The binder covers a largely helical surface on a MarR-family DNA-binding transcriptional regulator from Laceyella. Leucines, tyrosines and methionines make up much of this surface, with charged and polar side chains among them. All complexes described here are models and all binding outcomes are predictions drawn from them, not measurements.

Target sequence: MDDGKIGEHLLRLVQLYRDGLYLYHQTLQCQYKEMGLTMLQAKIIHLLKRDGPQPLGQVSRRLDMPNSSLSEIVDRLEDRGLLCRERDQKDRRVVRVHLSPACLKRLEALEEREVQMLRQMWPHAELDDILLLTEKLSRFVKILSKTIDKGVTVR

The starting design is a 91-residue minibinder whose third helix makes most of the contacts: SKELEELIKEQAKLIEALNNLEESSIEEIKELIEENKKTFEKLVKLLEKIVKEEGGSDAGFILQFIIFFAAIIAARIMDILEFRLEIKENQ

Backbone model:
Amino acid sequence: MDDGKIGEHLLRLVQLYRDGLYLYHQTLQCQYKEMGLTMLQAKIIHLLKRDGPQPLGQVSRRLDMPNSSLSEIVDRLEDRGLLCRERDQKDRRVVRVHLSPACLKRLEALEEREVQMLRQMWPHAELDDILLLTEKLSRFVKILSKTIDKGVTVR
Amino acid sequence: SKELEELIKEQAKLIEALNNLEESSIEEIKELIEENKKTFEKLVKLLEKIVKEEGGSDAGFILQFIIFFAAIIAARIMDILEFRLEIKENQ
């Protein structure tokens, strides 16, 4: 087996993956632009989709941003009907945020479209292969997340 | 893998066209929808080829992942295009 040929194939796979990530990012930017959202606004929406309703202070901590900055952004998203605020039932000093029903429905429709398109490919892929791929991707994402969280210094 | 590179370039052109949708006619948007459908069909055929020829190999798994990723991109492109088309048809 030719080690130089193996290295060439590995480089091509990494390049294809990088190109895929770039295209995905560009597509998300176009989608956010179509929805009138900044990248930060979209990040807040996806956090709430993933983790559900939560206190505003918790969102601030998870995004590592000042409460005042987050509150301003949430105001704008609420004015546009994408987020809802409500006082916590146990402690009315706590403000909770959640996606509006309309926003949640829109995100669920996108997910359903993604699933429907992937279903057209499922007859050509084995479930065990999909599960293994999911595990490998999840591990890769965790590695990248830990690298970023450990304070990679910008030079 | 050369075939996948070509399909990724096709998607890049579709995504570039998304930047000008506000100025696009209904007919141009419908053409982009058909182009996106054709690219997706090519992705399905490429998946069939890879599963038949390289099913079970590590390289085959990575290629299948990239194709599924491209399919997710095609789904988002379709959503953007259909949303814009709906807006223009209702104006």

Each candidate is made from, and compared with, the working design, meaning the best design so far. Mutations always refer to the binder.

What does I72W do in helix 3? It is predicted to weaken binding. I72 rests against target E114 and L118, whereas the tryptophan version cannot be placed reliably on the target. The large ring may not fit that space, and I72 stays.

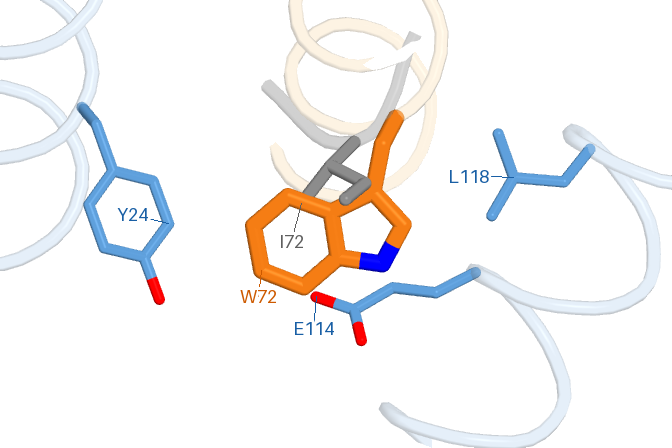
I72W laid onto the earlier design's pose, with the old side chain gray, the new one orange, and target Y24, E114 and L118 blue. The close-ups each come from a single predicted structure, whose polar contacts are dashed; the text goes by what most predictions agree on, which may be fewer bonds.

How does F69M, also in helix 3, fare? Computed binding goes up, and M69 enters the working design. Methionine keeps phenylalanine's contacts with target G20 and L21 but leaves Y24, which binder I72 now reaches. Binder A12 and I66 also gain target L23 and Y17, respectively, suggesting that a flexible side chain lets the surrounding surfaces settle together.

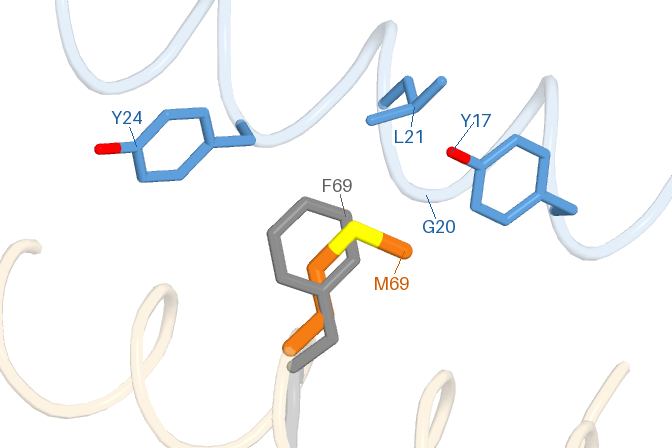
F69M beside target Y17, G20, L21 and Y24.

What follows when R76K exchanges one positive side chain for another? The mutation is predicted to strengthen binding and is kept. Lysine preserves arginine's hydrogen bond to target Q31 and salt bridge to E114, while its packing shifts from T27 and L28 to Y24, T27 and Q31. Its smaller tip may supply the same charge with an easier fit.

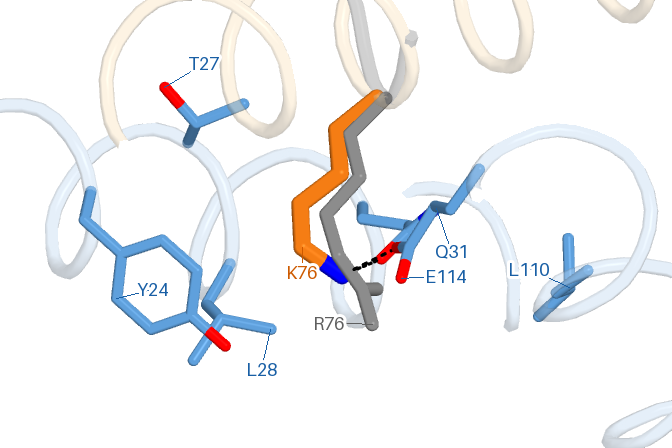
R76K among target Y24, T27, L28, Q31 and E114.

How does the helix 3 pair I67Q/D79E compare? Computed binding drops sharply, so neither is kept. Residue 67 moves from grazing target M121 to contacting W122. Residue 79 keeps its hydrogen bond to target Q31 but trades L110 for R113 and M117. Helices 1 and 2 lose contacts with target L16, L23 and M117, hinting at a wider shift that either mutation could cause.

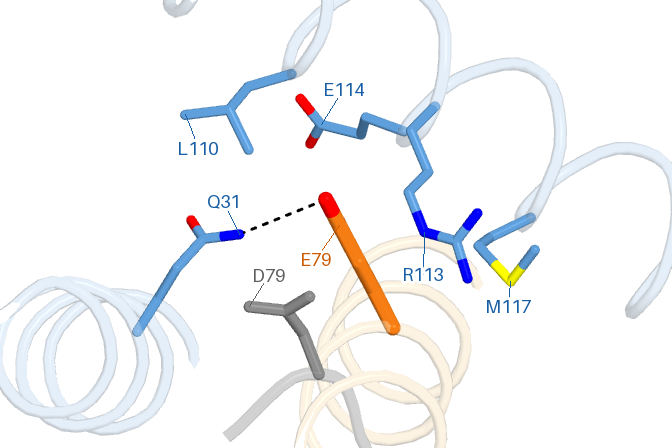
D79E with target Q31, L110, R113 and M117.

What is the effect of F61V, early in helix 3? Predicted binding is about the same, and the working design is unchanged. Phenylalanine lies against target L133 and K136, and valine retains only K136, so the ring appears to add little.

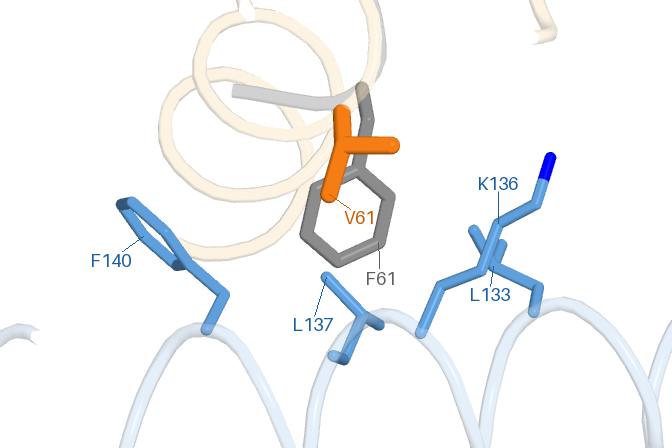
F61V near target L133, K136, L137 and F140.

What if M69F restores the original residue, now alongside binder K76? It is predicted to weaken binding greatly, and M69 stays. The ring swaps methionine's contact with target Y17 for Y24, while binder I73 and K76 lose packing against target T27 and Q31, respectively. Methionine is thus favored in both backgrounds, perhaps because a rigid ring disturbs its neighbors.

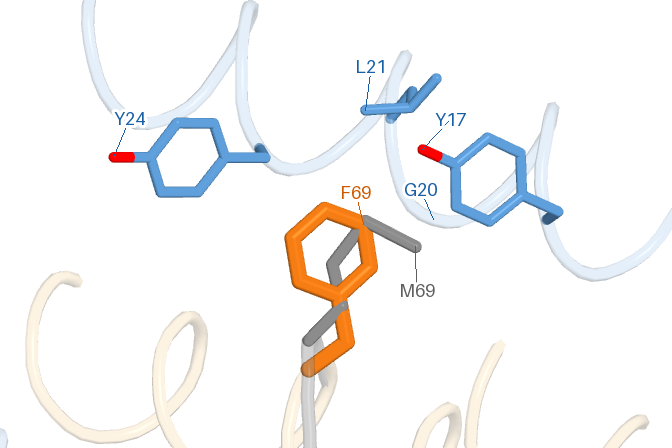
M69F with target Y17, G20, L21 and Y24.

Where does M78E, later in helix 3, leave the design? Computed binding holds roughly steady, and the mutation is set aside. Methionine only brushes target R113, whereas glutamate packs against it and forms a salt bridge. Binder E82 loses its own bridge to that arginine, so one charge pair seems simply to replace another.

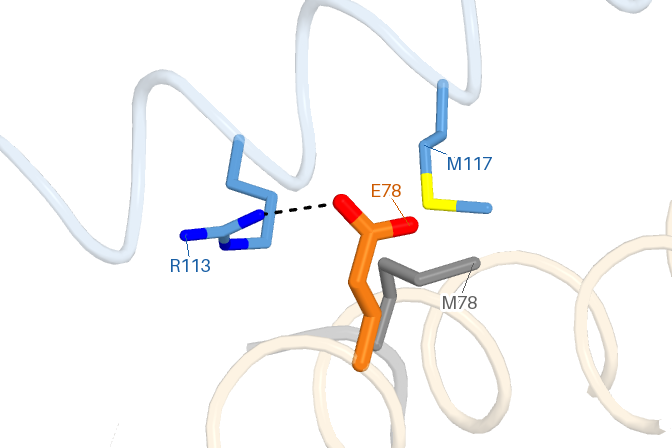
M78E beside target R113 and M117.

What comes of L21A/A75L, in helices 1 and 3? Computed binding falls steeply, and the pair is dropped. Beforehand, binder L21 scarcely reaches target E34, and A75 sits against target E114 and M117. The candidate has no dependable modeled arrangement. Crowding by leucine at 75 is plausible, but cannot be separated from the other mutation.

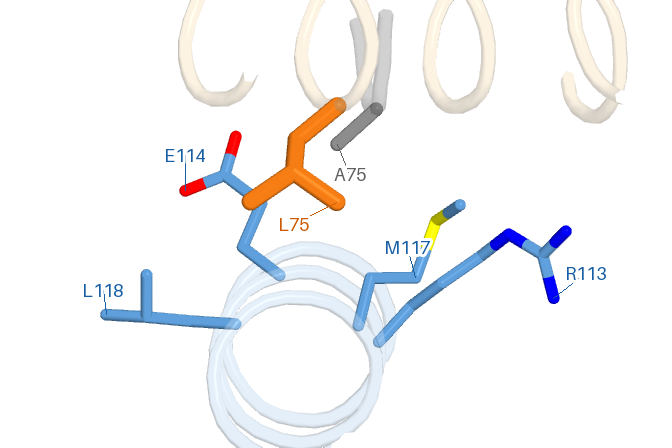
A75L with target R113, E114, M117 and L118.

How does the design respond to F61G/K76L, both in helix 3? The pair is predicted to weaken binding severely and is discarded. The binder's position becomes uncertain, leaving only chemistry as a guide. Leucine cannot reproduce lysine's polar bonds to target Q31 and E114. Glycine removes the side chain that meets target L133 and K136, and may also loosen the helix.

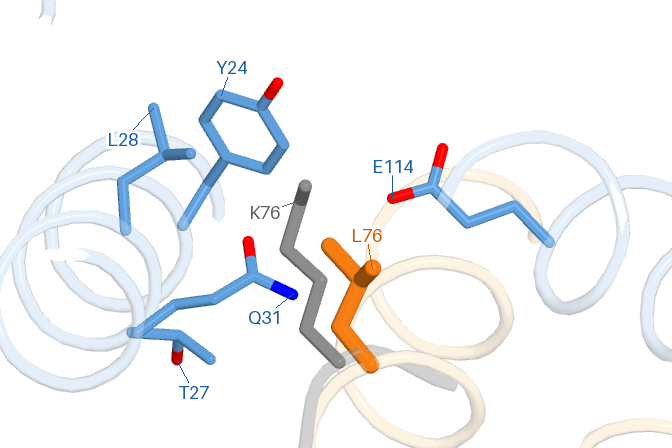
K76L laid onto the earlier design's pose, with target Y24, T27, Q31 and E114.

What about V44Q/F61A/M78L, across helices 2 and 3? Computed binding rises, and all three are carried forward. Q44 keeps valine's contact with target M121 and adds a hydrogen bond to the backbone of Q120. A61 retains target K136 but not L133, and L78 packs more fully against target R113. Helix 2 also gains contacts with target M121 and W122. Closer seating of that helix may explain the gain, though no single mutation can be credited.

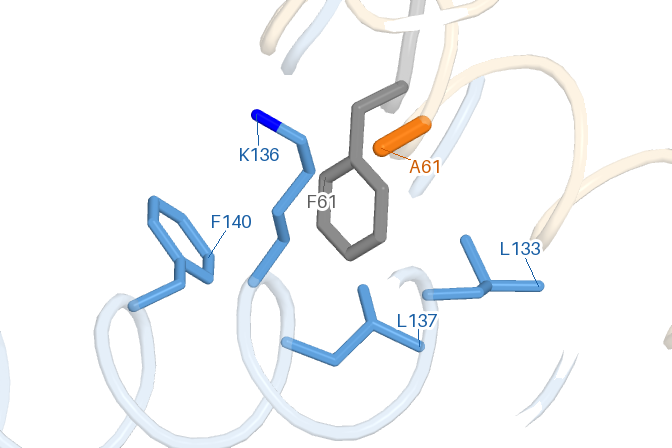
F61A near target L133, K136, L137 and F140.

What does A74G/L78F do in helix 3? Predicted binding hardly moves, and the working design stands. Residue 74 skims target M117 either way, while F78 adds M117 to leucine's contact with target R113. Binder D79 exchanges its hydrogen bond to target Q31 for a salt bridge with R113, so gains and losses may cancel.

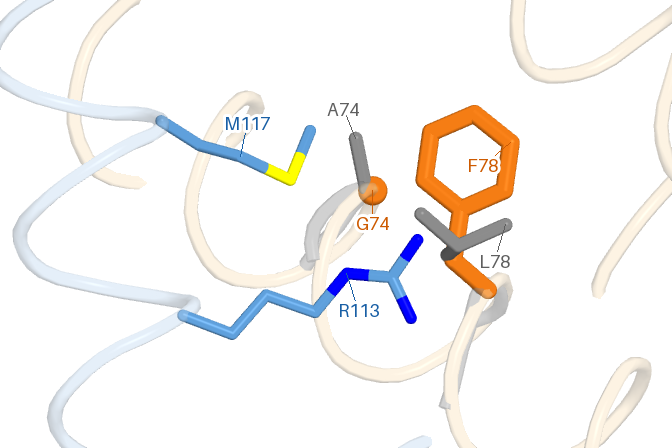
L78F and A74G beside target R113 and M117.

How does L18R/Q44N/A75M, with a mutation in each helix, turn out? Computed binding goes far down, and none is kept. R18 retains target C30 and adds a salt bridge to E34, while M75 adds target R113 to alanine's contacts. The shorter N44, however, loses the hydrogen bond to target Q120, and neighboring helix 2 contacts disappear. Those losses, or bulk at 75, may outweigh the additions.

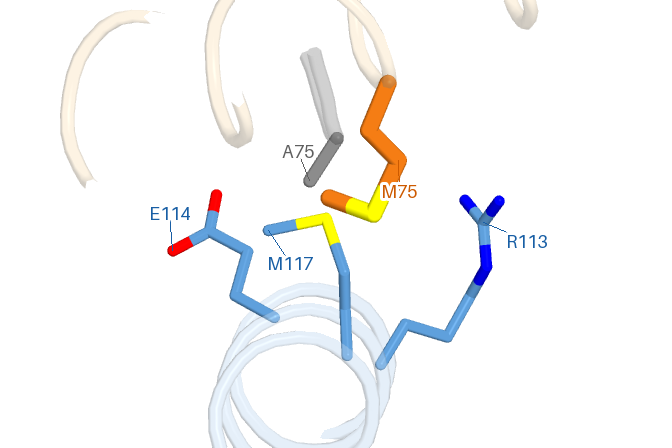
A75M against target R113, E114 and M117.

What happens with I73F/A74S/I80K along helix 3? The set is predicted to weaken binding greatly and is left behind. In the working design, I73 contacts target L23, Y24 and T27, A74 grazes target M117, and I80 meets target C30, Q31 and E34. The candidate yields no trustworthy complex, so crowding at 73 and an unsuitable charge at 80 are only possibilities.

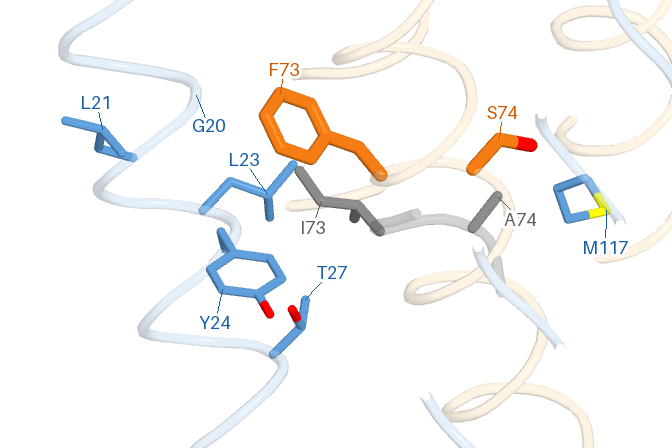
I73F and A74S with target L23, Y24, T27 and M117.

What is the result of Q11R/Q64D, in helices 1 and 3? Computed binding declines sharply, and both glutamines stay. R11 makes fuller contact with target L23, but binder I8 and A12 lose theirs. D64 gives up glutamine's faint contact with target W122, which binder L47 also loses. A negative charge near hydrophobic target L133 may be costly, though the pair leaves the cause open.

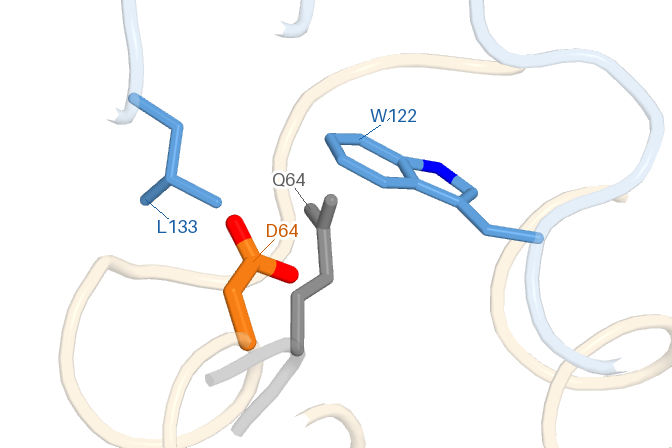
Q64D beside target W122 and L133.

How does E5K/S57W/I80N, spanning helix 1, a loop and helix 3, perform? Predicted binding is much weaker, and the candidate is dropped. Where it would sit is unclear. E5K reverses a charge that pairs with target R12, S57W adds bulk near target K136, and I80N makes the side chain against target C30, Q31 and E34 polar. Any of these could contribute.

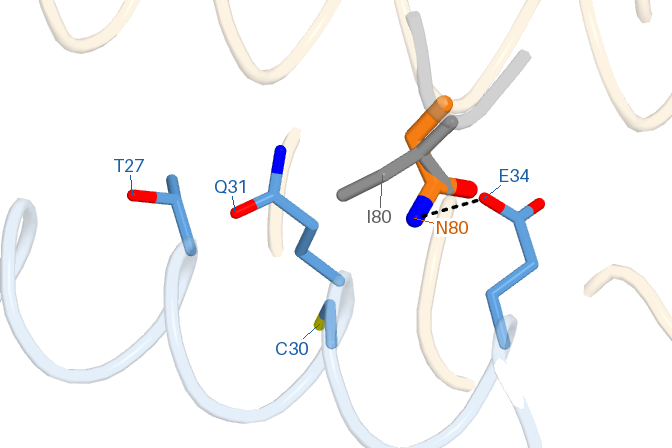
I80N with target T27, C30, Q31 and E34.

What follows from L47T/I67A, in helices 2 and 3? The pair is predicted to strengthen binding and joins the working design. T47 keeps target M121 but releases W122, against which binder Q64 now packs. A67, like isoleucine, only just reaches target M121. Smaller side chains may let the helices settle differently, but the contacts do not clearly explain the gain.

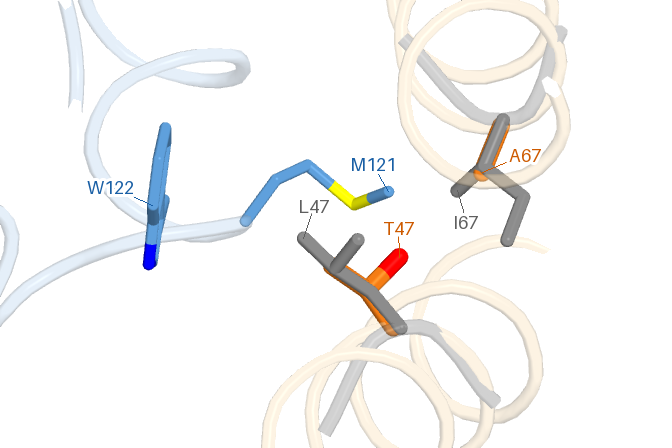
L47T and I67A near target M121 and W122.

What does D58S/A75D, which relocates a negative charge along helix 3, do? Computed binding goes down, and neither mutation is adopted. Serine forfeits aspartate's salt bridges to target K136 and R139. D75 forms one with target R113 but loses alanine's packing against E114 and M117, and the new bridge apparently does not cover these losses.

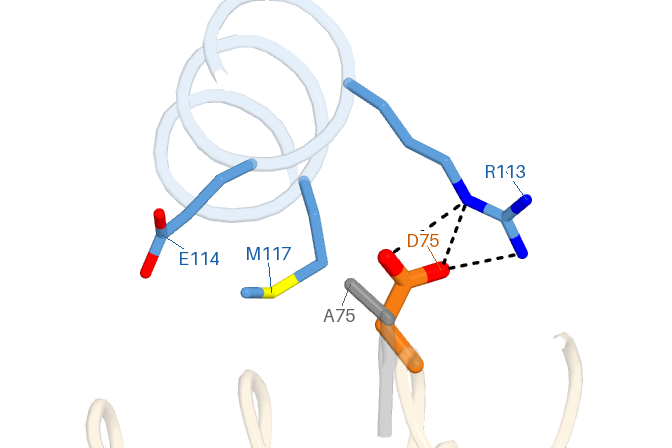
A75D beside target R113, E114 and M117.

The best design overall carries V44Q/L47T/F61A/I67A/M78L together with F69M/R76K, and is predicted to bind far more strongly than the starting design.

Its sequence is: SKELEELIKEQAKLIEALNNLEESSIEEIKELIEENKKTFEKLQKLTEKIVKEEGGSDAGAILQFIAFMAAIIAAKILDILEFRLEIKENQ

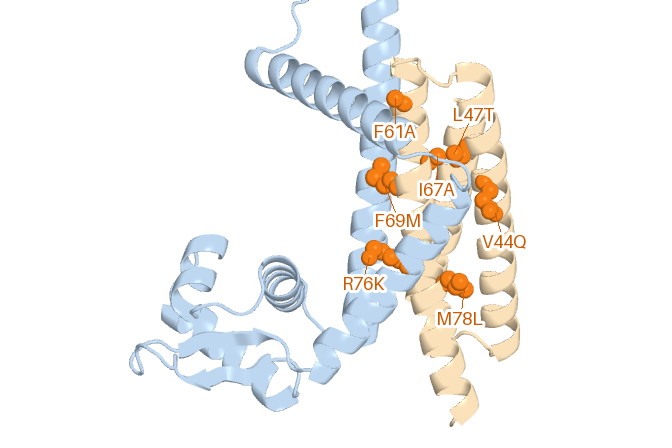
The whole final complex, with the target pale blue, the binder pale orange and side chains that differ from the start as orange spheres.

The predictions favor a binder that lays closely fitting hydrophobic side chains along helix 3. Binder F65, F68, M69, I72 and I73 cover target residues including Y17, L21, Y24 and L118. Methionine is preferred to phenylalanine at 69, and isoleucine to tryptophan at 72. At 76, lysine is preferred to arginine for linking target Q31 and E114, while position 61 needs no ring.

Evidence from combined mutations is less certain. It favors glutamine at 44 to reach the backbone of target Q120, smaller residues at 47 and 67 near target M121, aspartate at 58 facing target K136 and R139, alanine at 75 and isoleucine at 80. The predictions argue against extra bulk at 69 and 72, and probably at 73 and 75, and they show no benefit from new salt bridges that come at the expense of existing contacts.